Researcher: A loop arginine, met by a cluster of acidic binder side chains, marks one edge of this site on a bacterial DUF3088 domain-containing protein. The binder is a 66-residue minibinder that presents two helices.

The target sequence is: MEKDTLFLLKPDFQDPGKDTRYFCPACAYVEGFLAYYPRVRHSIQVSYVDYPRPRPAIVALLGEAQQGCPVLLLAEGSPTAGIEGVREHGRYRFIDNEVAISRYLAARYGAGVPH

The starting design is: SDYDDLSNEEWVAKMMRVMRQYRQERRRQYGDGAEAEIQRDLRFAMRIMKKILADRIEDRAAQAQQ

Folding the sequences together gives this model.
């Protein structure tokens, strides 16, 4: 991947047979960070995925067991040394926690760090 | 992981199955009216799969030269 790629769940999803609409609070956390810092948002690729599984793009990158969102797939060449929360799947490096994602993006692209 | 241990052919076959499952589930949940969105999402997944397959081929070629 040429850019860091953030996968987020589309909001307003439903469980089968249920009327309640949900959003993913962890995804909303990272969305809020990006809303505060549009420069960061325009520096990365944001991809919205549907709630139901399978999630094909994530499965291809990270395997069937690691389909959670939010997840930040690090671009080739992105720094990983000494970075908290970086996980691996083959050659791919990723961060799968909303606070760690926001902290990473803040450090890399120059934005406020989560308190 | 199982993805790292699969041959390229096995991996492609698995990913084609995953994409068929995705299309089936989306059509079941949202009906034929969702087809445009399904195709957009599948095109994105296909771009990702092509990149990963190229990476896998490059990695295995490098391993074979060692």
């Amino acid at each position: 991947m040429e850019k860091d790629t953030l996968f987020l769940l589309k909001p307003d999803f439903q469980d089968p047979g249920k009327d309640t609409r949900y959003f993913c609070p962890a995804c909303a956390y990272v969305e809020g960070f990006l809303a505060y810092y549009p420069r960061v948002r325009h520096s990365i690729q944001v991809s919205y995925v549907d709630y139901p599984r399978p999630r094909p793009a994530i499965v291809a990158l990270l395997g069937e067991a690691q389909q959670g969102c939010p997840v930040l797939l690090l671009a080739e060449g992105s720094p990983t040394a000494g970075i908290e929360g970086v996980r691996e799947h083959g050659r791919y490096r990723f961060i799968d926690n909303e606070v760690a994602i926001s902290r990473y993006l803040a450090a890399r692209y120059g934005a406020g760090v989560p308190h | 992981s199982d993805y790292d241990d699969l041959s390229n052919e096995e991996w492609v076959a698995k990913m084609m199955r995953v994409m068929r499952q995705y299309r089936q589930e989306r059509r079941r949940q949202y009906g034929d009216g969702a087809e445009a969105e399904i195709q957009r999402d599948l095109r994105f997944a296909m771009r990702i799969m092509k990149k990963i397959l190229a990476d896998r081929i490059e990695d295995r070629a490098a391993q074979a030269q060692q």

How is each substitution judged?

Modeller: Every structure and outcome here comes from computational prediction, with nothing measured in a lab.

Researcher: The first round is Tyr3Arg/Ile52Met. What happens?

Modeller: Binder Tyr3, in a loop, touches target Val59, Gly63 and His89, while Ile52, on helix 2, rests against target Ala60, Leu61 and Tyr92. Predicted binding is reduced, so the start is retained. No reliable pose emerges to show which substitution is responsible.

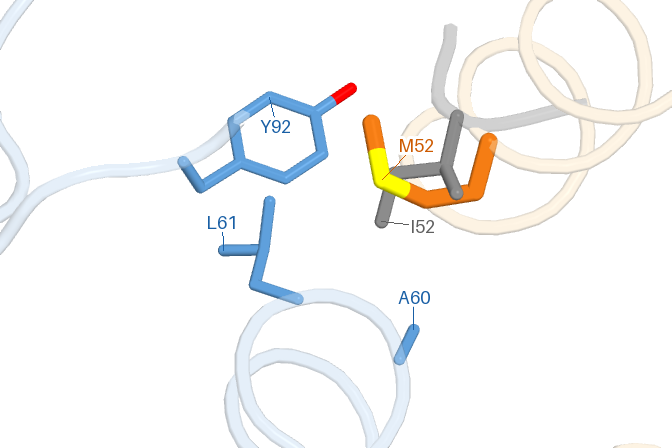
Ile52Met is shown by target Ala60, Leu61 and Tyr92, with the old side chain gray, the new one orange and target residues blue. Throughout, dashed lines are the polar contacts of just the one model drawn; the text counts only contacts that most of the models share.

Researcher: What about Val18Ile, on helix 1?

Modeller: Val18 lies against target Pro54, Pro56 and Val59. Predicted binding is essentially unchanged, and valine stays. Isoleucine keeps those contacts and reaches target Glu64, apparently to little benefit.

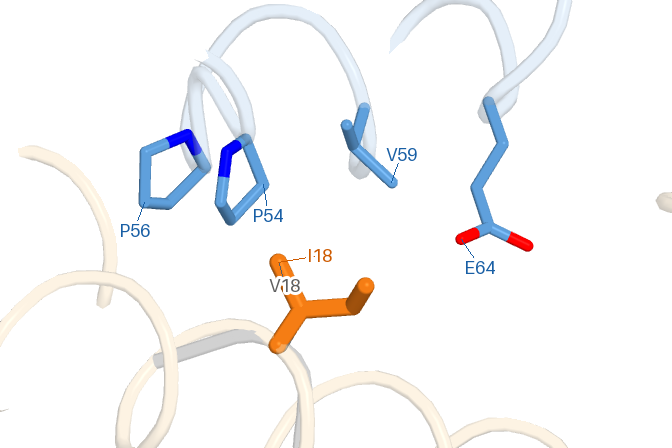
Val18Ile is shown with target Pro54, Pro56, Val59 and Glu64.

Researcher: And Tyr22Glu/Glu58Arg?

Modeller: Tyr22 covers target Pro56, and Glu58 forms a salt bridge with target Arg91. The pair brings a large predicted loss and is dropped. The binder cannot be placed confidently, but a charge against the proline and an arginine facing another arginine could both be unfavorable.

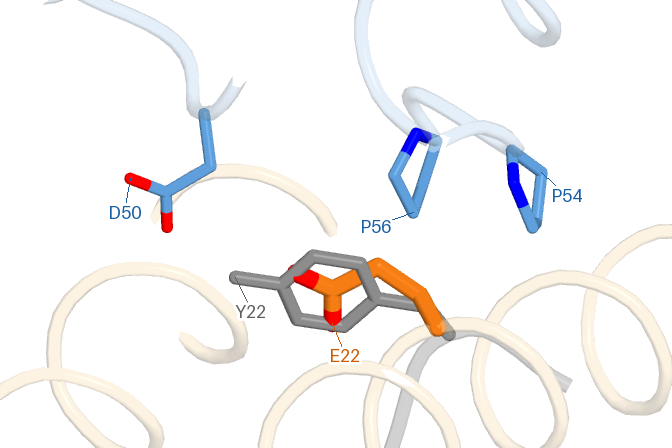
Tyr22Glu is shown with target Asp50, Pro54 and Pro56.

Researcher: How does Met15Glu/Ile52Phe fare?

Modeller: Met15 touches target Val59 and Ala60, adjoining the patch under Ile52. This is predicted to weaken binding greatly and is set aside. Without a dependable pose, I can only suspect charge on a nonpolar surface, crowding by the ring, or both.

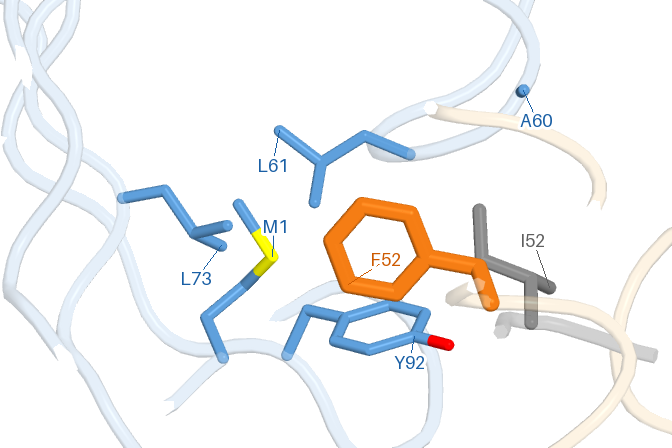
Ile52Phe is shown with target Ala60, Leu61, Leu73 and Tyr92.

Researcher: What does Ile52Val do alone?

Modeller: It shortens the side chain meeting target Ala60, Leu61 and Tyr92. Predicted binding is greatly improved, making this the best design so far. Valine touches the same residues with one carbon fewer, which suggests a tight space where a smaller side chain lets the helix settle.

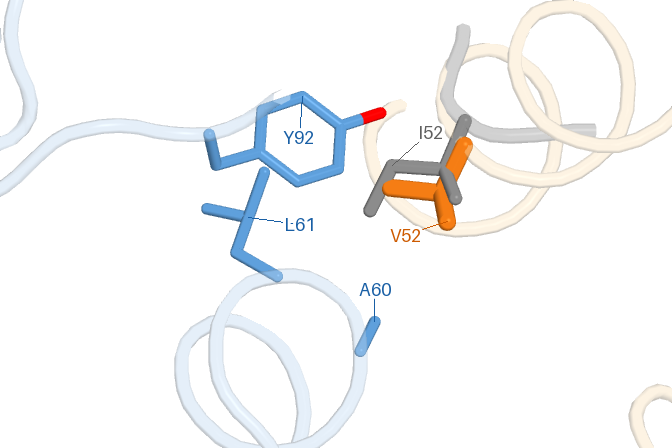
Ile52Val is shown with target Ala60, Leu61 and Tyr92.

Researcher: With Val52 in place, what about Lys14Arg?

Modeller: Lys14 makes a salt bridge with target Glu64. The substitution is predicted to be harmless, though it is not kept. Arginine only grazes Glu64, so that bridge probably contributes little.

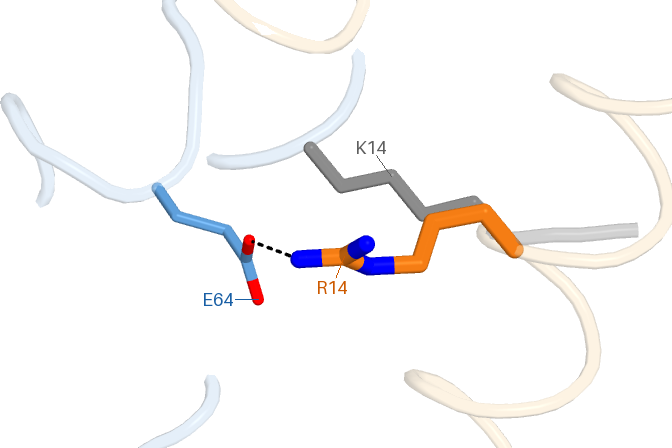
Lys14Arg is shown with target Glu64.

Researcher: And Gln21Asp/Arg26Lys, both on helix 1?

Modeller: Gln21 touches target Pro54, and Arg26 pairs with target Asp50. Predicted binding is about the same, so neither is adopted. Both replacements preserve those contacts, while the salt bridge to target Lys10 passes from binder Asp41 to Glu37.

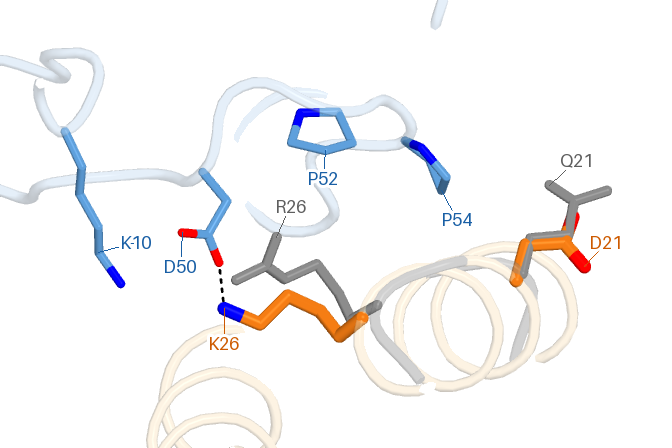
Gln21Asp/Arg26Lys is shown with target Lys10, Asp50, Pro52 and Pro54.

Researcher: What comes of Tyr22Ala/Val52Phe?

Modeller: Tyr22 hydrogen-bonds to target Asp50 and covers Pro56; Val52 sits against target Ala60, Leu61 and Tyr92. The predicted loss is large, and both originals stay. Alanine touches target Pro54 and Pro56 but cannot make the hydrogen bond. Phenylalanine keeps valine's neighbors, perhaps crowding them. The two effects cannot be separated.

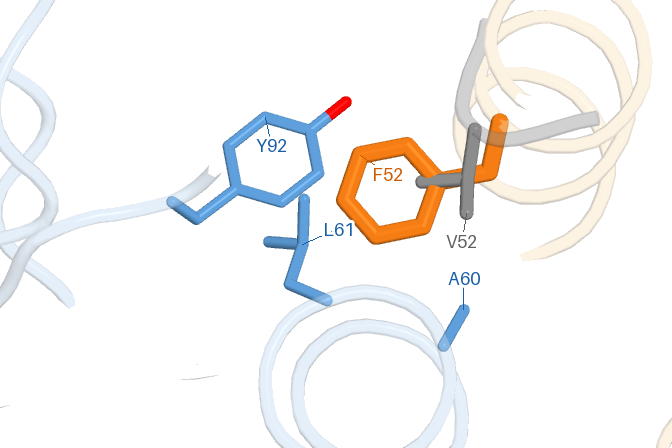
Val52Phe is shown with target Ala60, Leu61 and Tyr92.

Researcher: And Val52Trp by itself?

Modeller: Valine starts on that same target patch. Tryptophan is predicted to be very harmful and is rejected. No trustworthy pose results, but this single substitution supports the idea that position 52 has little room.

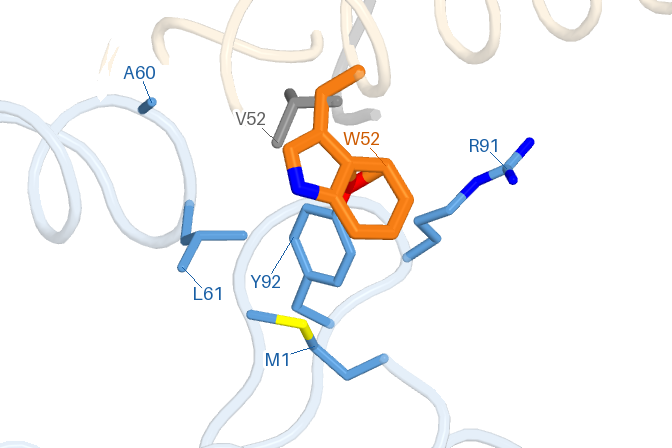
Val52Trp is shown with target Ala60, Leu61, Arg91 and Tyr92.

Researcher: How about Arg26Asn/Asp55Glu?

Modeller: Arg26 bridges to target Asp50; Asp55, on helix 2, bridges to target Arg91 and hydrogen-bonds to Tyr92. Predicted binding is reduced, so the pair is discarded. Asparagine scarcely reaches target Asp50 or Pro52. Glutamate keeps the hydrogen bond but loses the bridge, and binder Val52 slips off target Ala60. Looser packing may matter more here than the lost charge pairs.

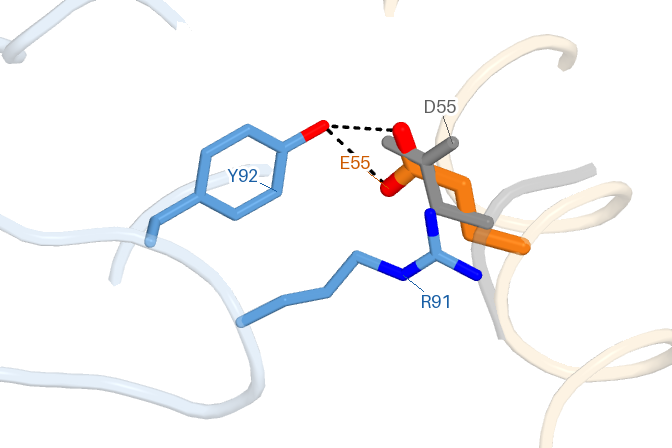
Asp55Glu is shown with target Arg91 and Tyr92.

Researcher: What about Val18Phe/Glu58Tyr?

Modeller: Val18 contacts target Pro54, Pro56 and Val59, and Glu58 pairs with target Arg91. Together the substitutions are predicted to weaken binding, and neither stays. Phenylalanine trades Pro56 for target Glu64, and tyrosine merely brushes Arg91. The ring may fit poorly at 18, though the missing bridge could also contribute.

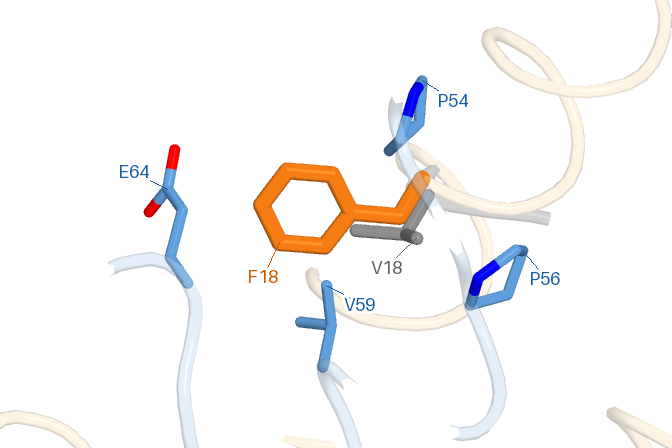
Val18Phe is shown with target Pro54, Pro56, Val59 and Glu64.

Researcher: And Gln29Ile/Asp55Thr?

Modeller: Gln29 just grazes target Pro52, while Asp55 engages target Arg91 and Tyr92. Predicted binding is effectively unchanged, so the Ile52Val design stands. Isoleucine lies against target Pro16 and Pro52. Threonine still touches Arg91, but the hydrogen bond and the bridges from binder positions 55 and 58 disappear. Either they are dispensable or the new packing compensates.

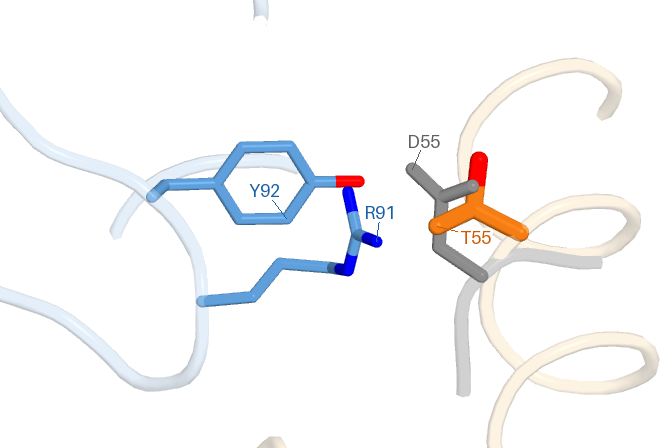
Asp55Thr is shown with target Arg91 and Tyr92.

Researcher: What happens with Tyr3Asp/Met15Gln?

Modeller: Tyr3 now rests on target Gly90, and Met15 on target Val59 and Ala60. This is a predicted gain and becomes the best design so far. Aspartate hydrogen-bonds to target His89, while glutamine retains the Ala60 contact. The new bond may help anchor the binder's loop, but neither substitution is tested alone.

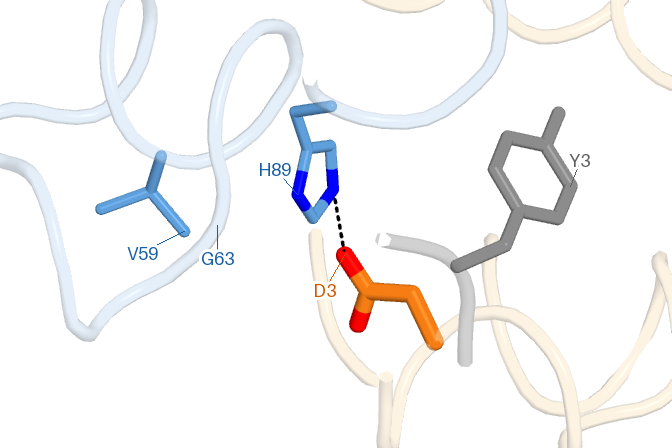
Tyr3Asp is shown with target Val59, Gly63 and His89, the old binder overlaid on the new pose.

Researcher: From there, what does Tyr22Val/Val52Tyr do?

Modeller: Tyr22 meets target Asp50 and Pro56, and Val52 meets target Leu61 and Tyr92. Predicted binding is sharply reduced, and the pair is dropped. Val22 touches target Pro54 and Pro56 without the Asp50 hydrogen bond. Tyr52 keeps only Tyr92, and binder Ile48 leaves target Ala57, consistent with bulk displacing helix 2.

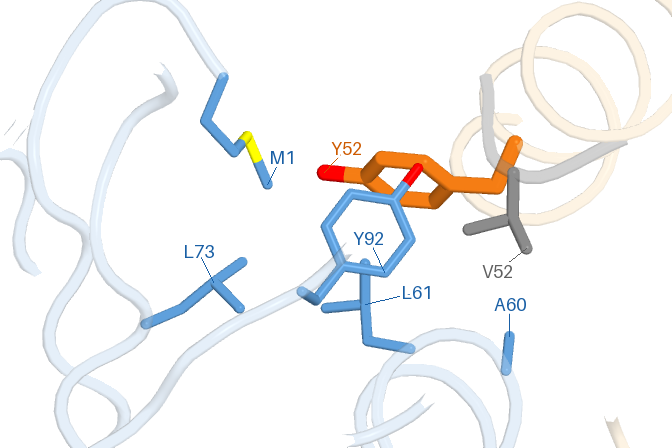
Val52Tyr is shown with target Ala60, Leu61, Leu73 and Tyr92.

Researcher: And Gln21Ile/Ile48Met?

Modeller: Gln21 touches target Pro54, and Ile48 lies among target Met1, Ala57 and Leu61. The pair is predicted to be harmless but is not carried forward. Both replacements keep the same partners, suggesting some freedom of shape here.

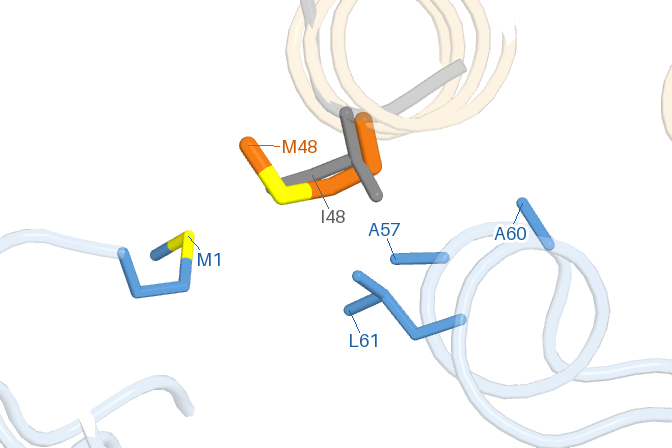
Ile48Met is shown with target Met1, Ala57, Ala60 and Leu61.

Researcher: How does Arg26Met/Asp41Gln fare?

Modeller: Arg26 forms its salt bridge with target Asp50, while Asp41, on helix 2, sits near that same negative charge. The pair is predicted to strengthen binding and joins the best design so far. Methionine lies along target Asp50 and Pro52, and glutamine hydrogen-bonds to the backbone of target Tyr48. Added packing, relief of repulsion, or both may outweigh the lost bridge.

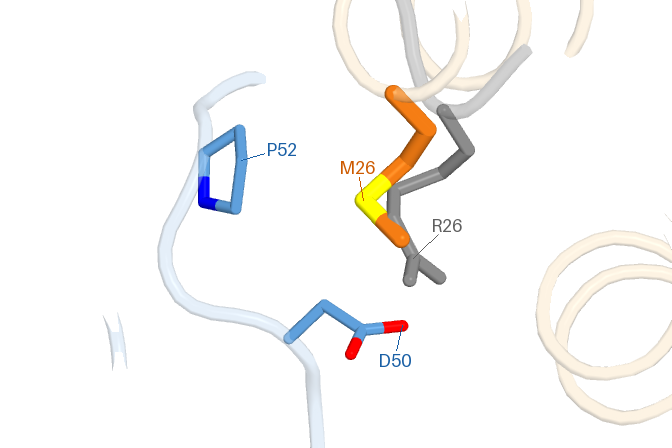
Arg26Met is shown with target Asp50 and Pro52.

Researcher: What about Asp3Val/Gln41Met?

Modeller: Asp3 hydrogen-bonds to target His89, and Gln41 to the target's Tyr48 backbone. Predicted binding is roughly unchanged, so both remain. Valine contacts His89 and methionine contacts target Val49, so nonpolar contact can apparently stand in for those bonds.

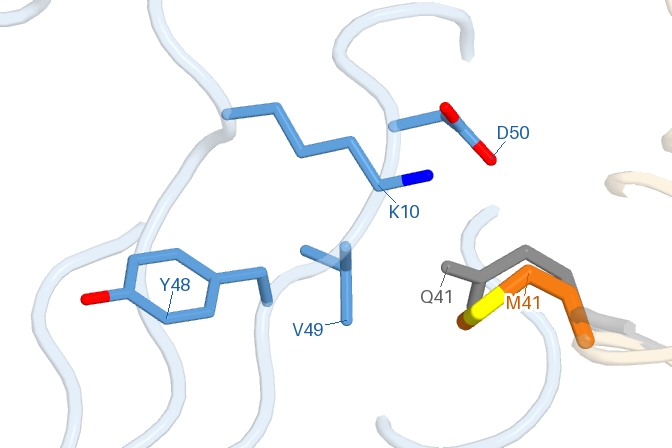
Gln41Met is shown with target Lys10, Tyr48, Val49 and Asp50.

Researcher: And Asp3Leu/Gln29Phe?

Modeller: Asp3 bonds to target His89, and Gln29 now touches target Pro16 and Pro52. There is no clear predicted gain or loss, and neither is kept. Leucine hardly reaches target Gly90, while phenylalanine spreads over target Asp15, Pro16, Tyr51 and Pro52. That broader contact may add little, or be offset at position 3.

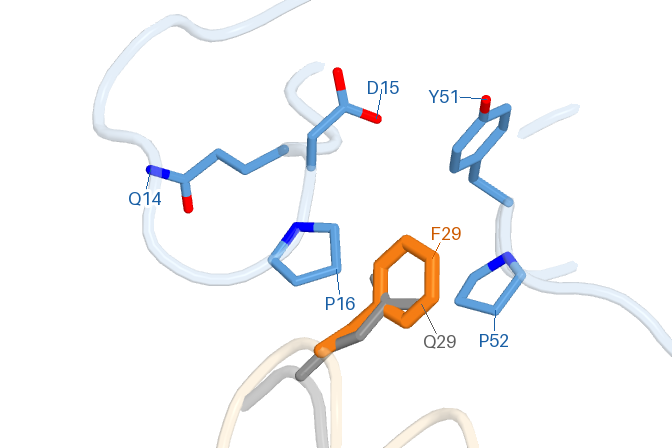
Gln29Phe is shown with target Asp15, Pro16, Tyr51 and Pro52.

Researcher: What does Glu37Tyr do?

Modeller: Glu37, on helix 2, bridges to target Lys10 but lies near the like-charged target Asp50. Predicted binding is about the same, and glutamate stays. Tyrosine hydrogen-bonds to both, yet binder Gln29, Gln41 and Phe44 lose contacts, possibly cancelling any benefit.

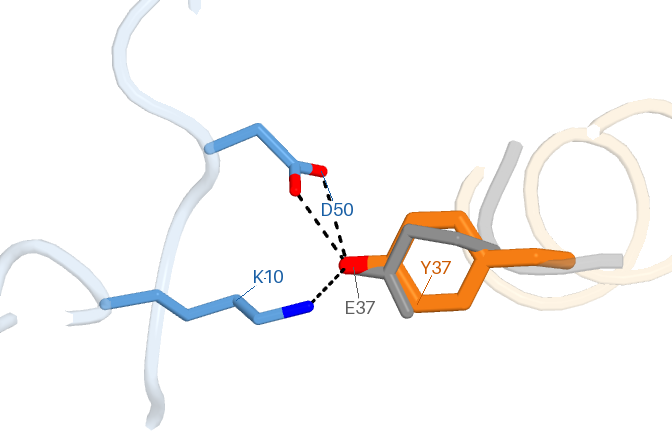
Glu37Tyr is shown with target Lys10 and Asp50.

Researcher: Which design ranks best overall?

Modeller: The one carrying Tyr3Asp/Met15Gln/Arg26Met/Asp41Gln/Ile52Val. Its interface is confidently modelled, and predicted binding is greatly improved over the start.

Its sequence is: SDDDDLSNEEWVAKQMRVMRQYRQEMRRQYGDGAEAEIQRQLRFAMRIMKKVLADRIEDRAAQAQQ

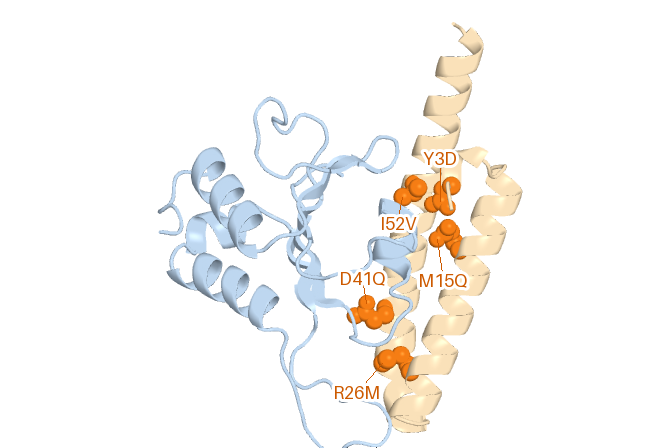
The final complex is shown with the target pale blue, the binder pale orange and side chains that differ from the start as orange spheres.

Researcher: So what does this target want from a binder?

Modeller: The predictions favor a closely fitted nonpolar core. The clearest preference is a small residue, valine, at binder position 52, against target Leu61 and Tyr92. Valine or isoleucine suits position 18, and isoleucine or methionine suits 48. Binder Trp11, Phe44 and Ala45 also line the interface but are untested. Tyr22 looks worth keeping, although its replacements always come with another substitution.

Near target Asp50, the predictions favor uncharged side chains with some reach: methionine at 26 together with glutamine or methionine at 41. Binder Asp3 with Gln15 is favored as a pair, though positions 3, 14, 21, 29 and 37 accept alternatives. Acidic residues at 55, 58 and 59 complement target Arg91, without every bridge appearing essential.

Above all, the predictions argue against bulk at 52. Less certainly, because the evidence comes from paired substitutions, they also disfavor an aromatic ring at 18 and glutamate at 15 or 22.